User: My target is a Paenibacillaceae protein containing a nitrile hydratase alpha/thiocyanate hydrolase gamma domain, and my binder is an antibody Fv.

Target sequence: MSKGEQLRQQIIQKAWADPAFKQLLLSDPRKALKEAFQIDVPPHIQLETLEETDSRYYLVIPPNPSTAIRNASDANVRAEW

Starting Fv: VH: EVTLKESGPALVKPTQTLTLTCTFSGFSLSTDGVGVGWIRQPPGKALEWLANIMSSDLKYYNPSLKNRLTISKDTSKNQVVLTMTNMDPVDTATYYCARIFASGFAVWGQGTMVTVSS VL: DIQMTQSPSSLSASVGDRVTITCLASEDIFSFLAWYQQKPGKAPKLLIYAADLLYSGVPSRFSGSGSGTDYTLTISSLQPEDFATYYCQQNLARPATFGGGTKVEIK

What is the site like?

Model: It is mostly helical, mixing charged residues (Lys14, Asp18, Lys31, Glu35), nonpolar ones (Ala17, Ala20, Leu24, Phe37) and several glutamines. All structures and outcomes here are computed predictions, not measurements. Numbering runs sequentially along each chain, without an antibody scheme.

User: Say we swap heavy-chain methionine 54 to tryptophan, where the methionine rests against target Glu35. Gain, loss, or no real change in binding?

Model: A predicted loss. Tryptophan still meets Glu35, and contacts appear elsewhere with target Lys14, Ala17 and Gln38, so the contacts don't explain the drop. The rigid ring may fit less comfortably than flexible methionine. The starting design remains the current lead.

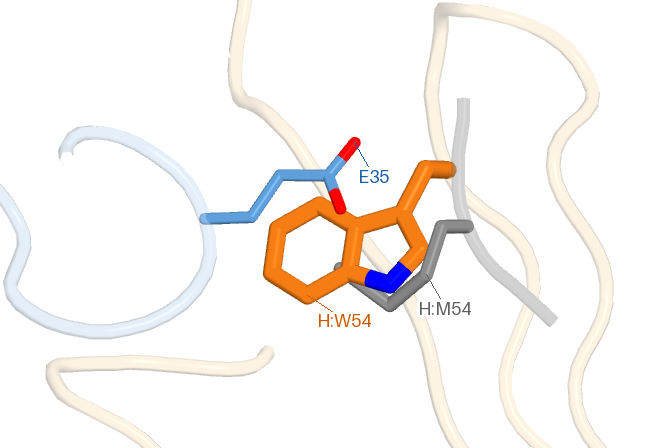
Heavy-chain methionine 54 to tryptophan beside target Glu35, with the old side chain gray, the new one orange and target residues blue. Dashes in these pictures mark polar contacts in a single prediction; some don't hold up in repeat predictions, and the text doesn't count them.

User: Take light-chain leucine 53 to asparagine with light-chain alanine 93 to lysine. Leu53 has no lasting target contact, and Ala93 grazes target Ala17. Label this mutant gain, loss, or neutral.

Model: Gain, as modelled. Asn53 stays out of contact, while Lys93 settles against Ala17. Heavy-chain Asp32 and Ala102 also pick up packing on target Lys31 and Gln38, respectively. Lysine's long hydrocarbon stem may cover Ala17 better, but neither swap can be credited separately. Both enter the current lead.

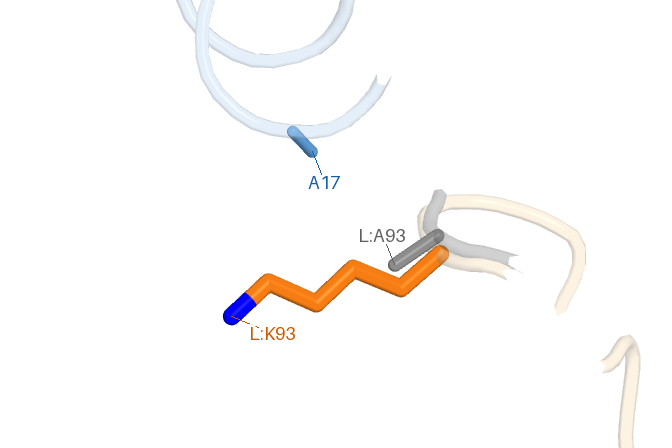
Light-chain alanine 93 to lysine beside target Ala17.

User: Light-chain Phe30 lies against target Gln13, and its backbone hydrogen-bonds to Gln10. I'm worried phenylalanine 30 to threonine might wreck binding. Should I be?

Model: Yes, binding is predicted to worsen. Threonine keeps both contacts, but probably offers Gln13 less surface than a flat ring does. Phe30 stays.

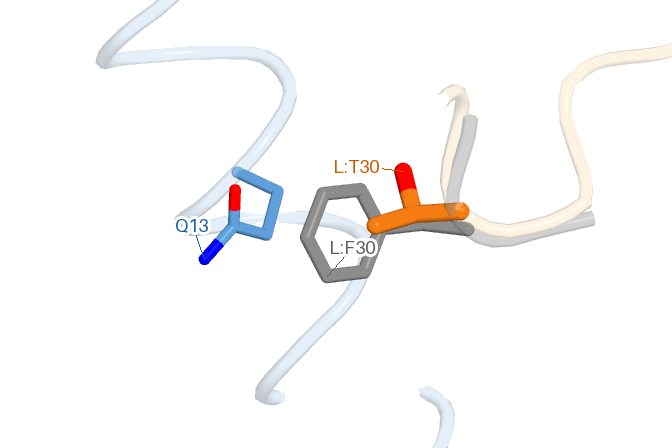
Light-chain phenylalanine 30 to threonine beside target Gln13.

User: Light-chain Phe32 nestles among target Gln10, Lys14 and Phe37. Give me a call on phenylalanine 32 to valine: keep, cut, or indifferent?

Model: Cut; predicted binding worsens sharply. The mutant cannot be placed reliably on the target, so its contacts are unknown. Valine is probably too short to span those residues.

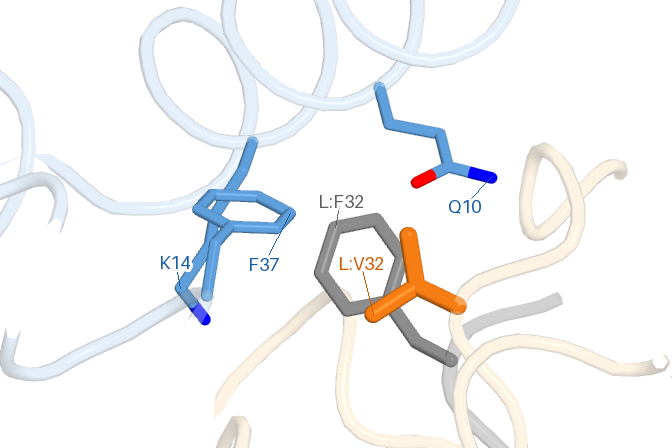
Light-chain phenylalanine 32 to valine with target Gln10, Lys14 and Phe37.

User: Would heavy-chain serine 56 to histidine plus light-chain arginine 94 to asparagine hurt how this binder sticks? Ser56 hydrogen-bonds to target Glu35. Arg94 forms a salt bridge with target Asp18, though it sits near the like charge of Lys14.

Model: Yes, it's predicted to hurt. His56 trades the hydrogen bond for packing against target Leu24 and Lys31, heavy-chain Leu58 loses Leu24, and Asn94 makes no stable contact. The lost polar interactions are a plausible cause, though either swap could be responsible. Neither is kept.

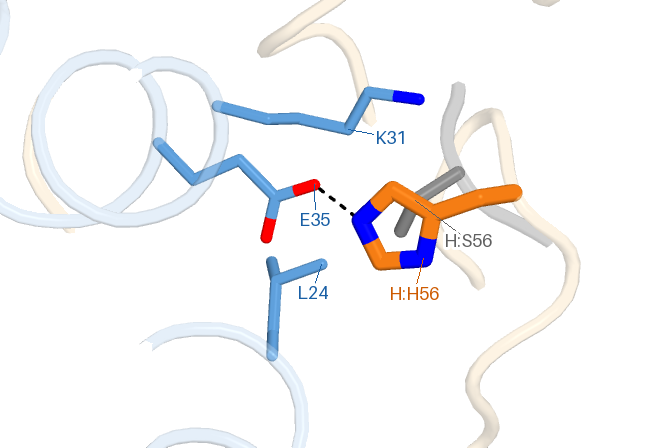
Heavy-chain serine 56 to histidine with target Leu24, Lys31 and Glu35.

User: Light-chain Lys93 leans on target Ala17. Describe the change in predicted affinity from lysine 93 to glutamate.

Model: Predicted affinity falls. Glutamate still reaches Ala17, but heavy-chain Ala102 loses its packing on target Gln38. A negative charge may be unwelcome, given that Asp18 neighbours Ala17 on the target. Lys93 stays.

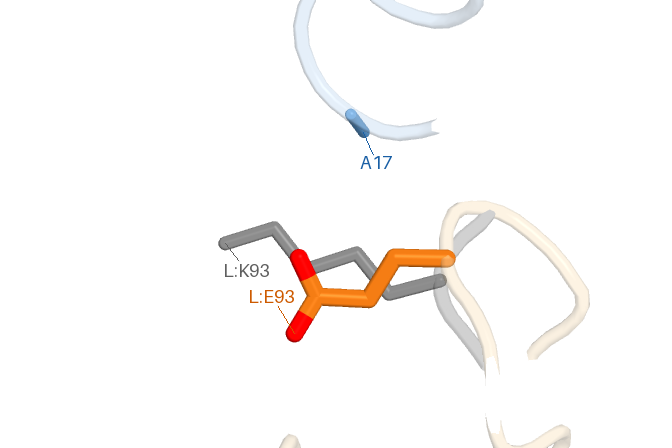
Light-chain lysine 93 to glutamate beside target Ala17.

User: Say we engineer phenylalanine 32 to aspartate and asparagine 91 to leucine into the light chain. The ring touches target Gln10, Lys14 and Phe37, and Asn91 has a backbone hydrogen bond to Lys14. Gain, loss, or no real change?

Model: A large predicted loss, so both are dropped. Asp32 forms a salt bridge with Lys14, Leu91 retains the backbone bond, and heavy-chain Tyr60 gains packing and a hydrogen bond with target Asp18. The swaps aren't separated, but alongside the valine mutant, this suggests that new polar contacts cannot replace the ring's packing.

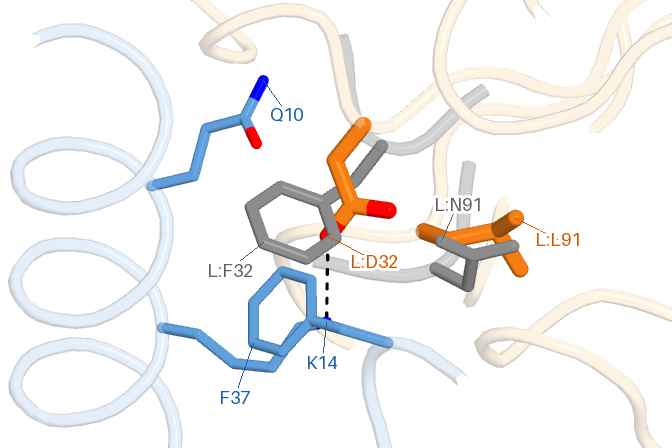
Light-chain phenylalanine 32 to aspartate and asparagine 91 to leucine with target Gln10, Lys14 and Phe37.

User: Light-chain Leu92 presses against target Lys14 and Ala17, with a backbone hydrogen bond to Lys14. Label leucine 92 to tyrosine as gain, loss, or neutral.

Model: Loss, and the predicted drop is steep. Tyrosine keeps the backbone bond and Ala17, and both touches and hydrogen-bonds to target Gln13. However, its packing on Lys14 is gone, as is heavy-chain Ala102's on target Gln38. Leucine likely fits the lysine's nonpolar stem better, and it stays.

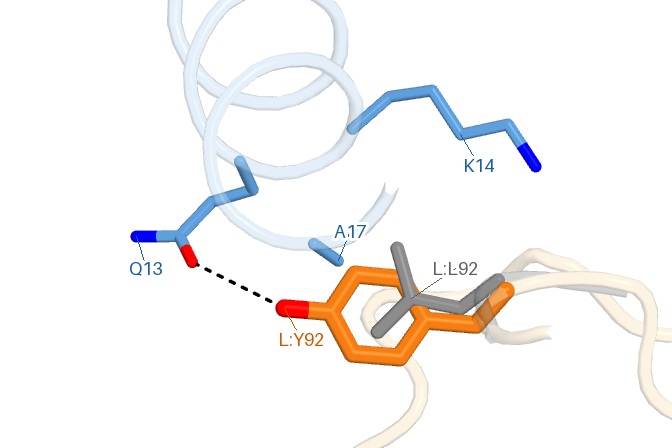
Light-chain leucine 92 to tyrosine with target Gln13, Lys14 and Ala17.

User: Heavy-chain Asp32 packs against target Lys31 and forms a salt bridge with it, while heavy-chain Gly33 makes a backbone hydrogen bond to target Gln38. Should I worry about aspartate 32 to proline together with glycine 33 to asparagine?

Model: Yes, binding is expected to be far worse, and no trustworthy bound arrangement emerges. Proline removes the charge and stiffens the backbone, while asparagine adds bulk where glycine has none. Either might distort the loop. The current lead is unchanged.

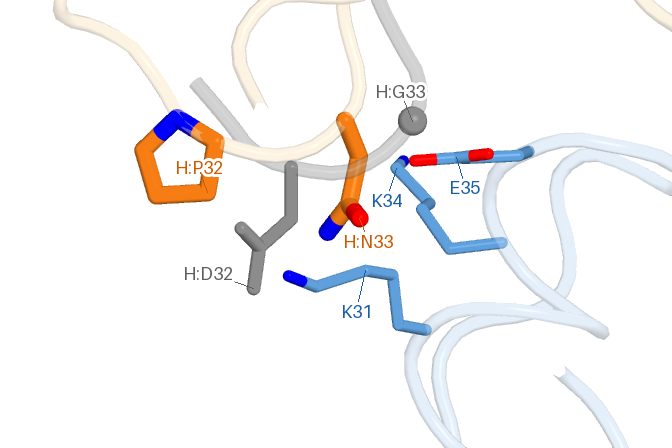
Heavy-chain aspartate 32 to proline and glycine 33 to asparagine with target Lys31, Lys34 and Glu35.

User: Heavy-chain Gly104 makes no consistent contact with the target. Your call on glycine 104 to serine: keep, cut, or indifferent?

Model: Keep; modelled binding improves. Serine doesn't engage the target either, although heavy-chain Tyr60 now rests on target Asp18. The effect looks indirect, perhaps because serine's less flexible backbone steadies CDR-H3. This mutant becomes the current lead.

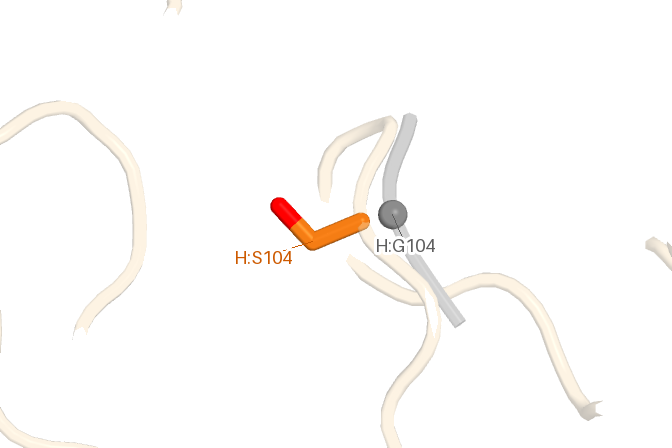
Heavy-chain glycine 104 to serine, with no target residue near enough to draw.

User: Light-chain Ala96 also lacks a regular target partner. Would alanine 96 to phenylalanine hurt binding?

Model: No, it's predicted to help. The ring only brushes target Lys14, and heavy-chain Ser56 adds a backbone hydrogen bond to target Glu35. With so little direct contact, phenylalanine may work by filling space and supporting nearby loops. Phe96 joins the current lead.

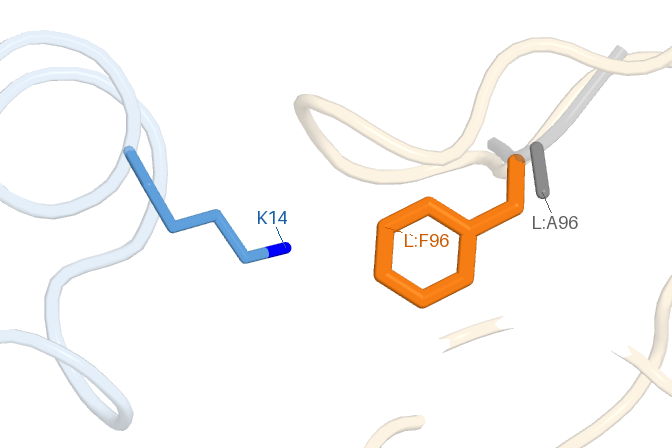
Light-chain alanine 96 to phenylalanine beside target Lys14.

User: Light-chain Phe30 now lies against target Gln9 and Gln13, keeping its backbone bond to Gln10, and light-chain Lys93 still meets target Ala17. How does predicted affinity change with phenylalanine 30 to asparagine plus lysine 93 to leucine?

Model: Predicted affinity falls, so neither is carried forward. Asn30 holds Gln10 and Gln13 and adds a hydrogen bond to Gln13, but loses Gln9. Leu93 keeps Ala17, and light-chain Asp28 and Leu92 gain contacts with Gln13. Losing the ring may be the cost, as with threonine, but the other swap could contribute.

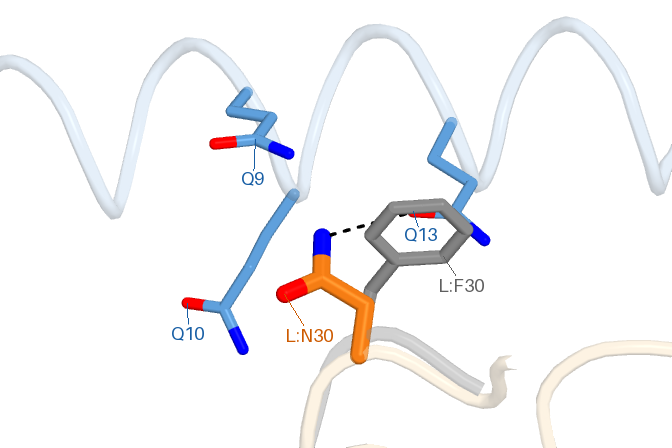
Light-chain phenylalanine 30 to asparagine with target Gln9, Gln10 and Gln13.

User: Say we swap light-chain phenylalanine 30 to tyrosine, beside those same target glutamines. Gain, loss, or no real change?

Model: No real change is predicted. Tyrosine reproduces the packing on Gln9 and Gln13 and the backbone bond to Gln10. The ring seems to be what matters, with the hydroxyl adding little. The current lead retains Phe30.

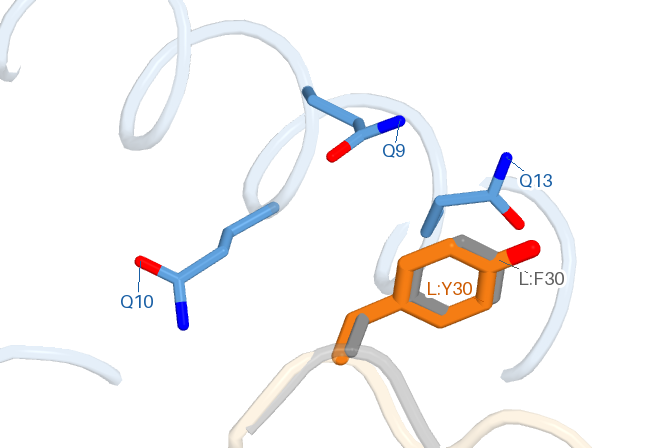
Light-chain phenylalanine 30 to tyrosine with target Gln9, Gln10 and Gln13.

User: Light-chain Phe96 just skims target Lys14. Label phenylalanine 96 to valine as gain, loss, or neutral.

Model: A computed loss. Valine falls out of steady contact, and heavy-chain Tyr60 loses its hydrogen bond and packing with target Asp18, although light-chain Arg94 regains a salt bridge there. Alanine and valine both trail phenylalanine, suggesting that this spot needs bulk. Phe96 stays.

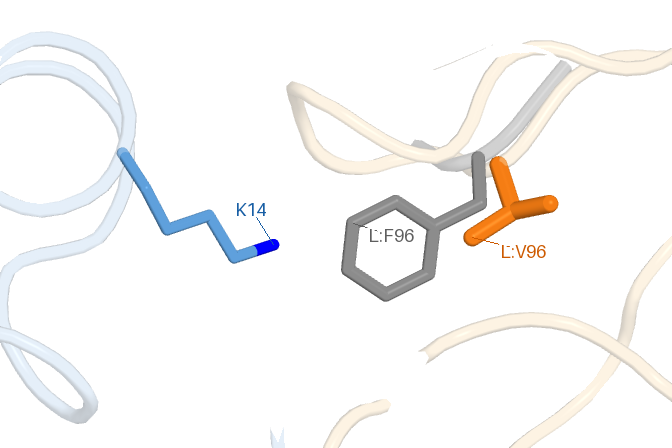
Light-chain phenylalanine 96 to valine beside target Lys14.

User: Heavy-chain Ser103 hydrogen-bonds to the backbone of target Ala36. I'm worried serine 103 to arginine might wreck binding. Should I be?

Model: Yes, binding is predicted to worsen greatly. There is no dependable bound structure to inspect, but arginine probably cannot fit where a small hydroxyl reaches the target's backbone. Ser103 stays.

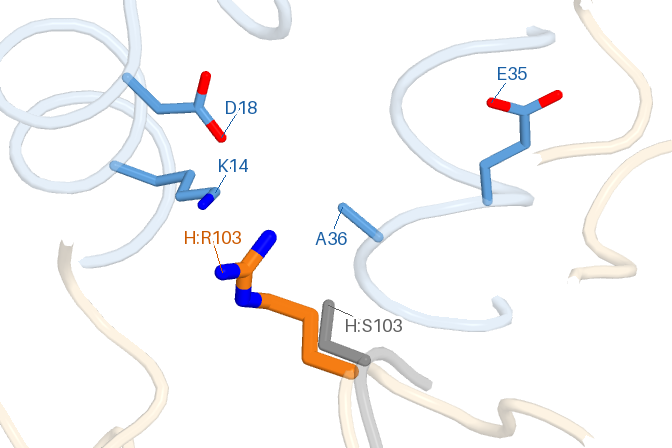
Heavy-chain serine 103 to arginine with target Lys14, Asp18, Glu35 and Ala36.

User: Which design comes out best overall?

Model: The one carrying heavy-chain Ser104 and light-chain Asn53, Lys93 and Phe96. Its predicted binding is far better than the start's, and its interface is modelled with confidence.

Final Fv: VH: EVTLKESGPALVKPTQTLTLTCTFSGFSLSTDGVGVGWIRQPPGKALEWLANIMSSDLKYYNPSLKNRLTISKDTSKNQVVLTMTNMDPVDTATYYCARIFASSFAVWGQGTMVTVSS VL: DIQMTQSPSSLSASVGDRVTITCLASEDIFSFLAWYQQKPGKAPKLLIYAADNLYSGVPSRFSGSGSGTDYTLTISSLQPEDFATYYCQQNLKRPFTFGGGTKVEIK

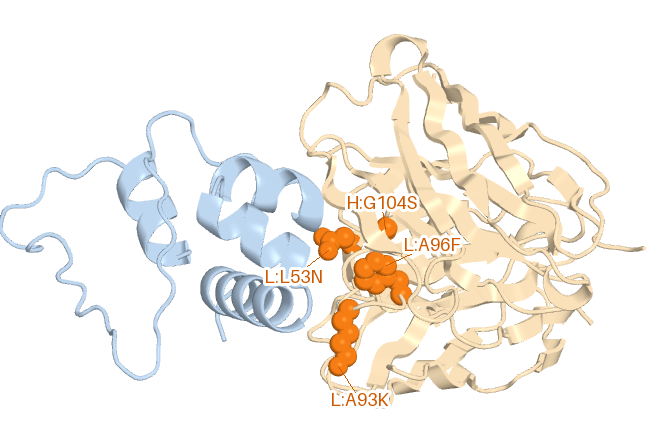
The final complex, with the target pale blue, the binder pale orange and side chains that differ from the start as orange spheres.

User: So what does this target want from a binder?

Model: The predictions favor close light-chain packing: an aromatic ring at 30 over target Gln9 and Gln13, phenylalanine at 32 against Gln10, Lys14 and Phe37, and leucine at 92 across Lys14 and Ala17. At light-chain 93, lysine does better than glutamate.

On the heavy chain, they favor a small hydrogen-bonding serine at 103 facing target Ala36, and methionine over tryptophan at 54. Heavy-chain Ser104 and a bulky light-chain Phe96 help despite little direct contact. Heavy-chain Asp32, Gly33 and Ser56 and light-chain Arg94 look worth preserving, though that evidence comes from paired swaps.

The predictions argue against shrinking the light-chain rings, enlarging light-chain 92 or heavy-chain 103, and giving up packing for an extra hydrogen bond or salt bridge.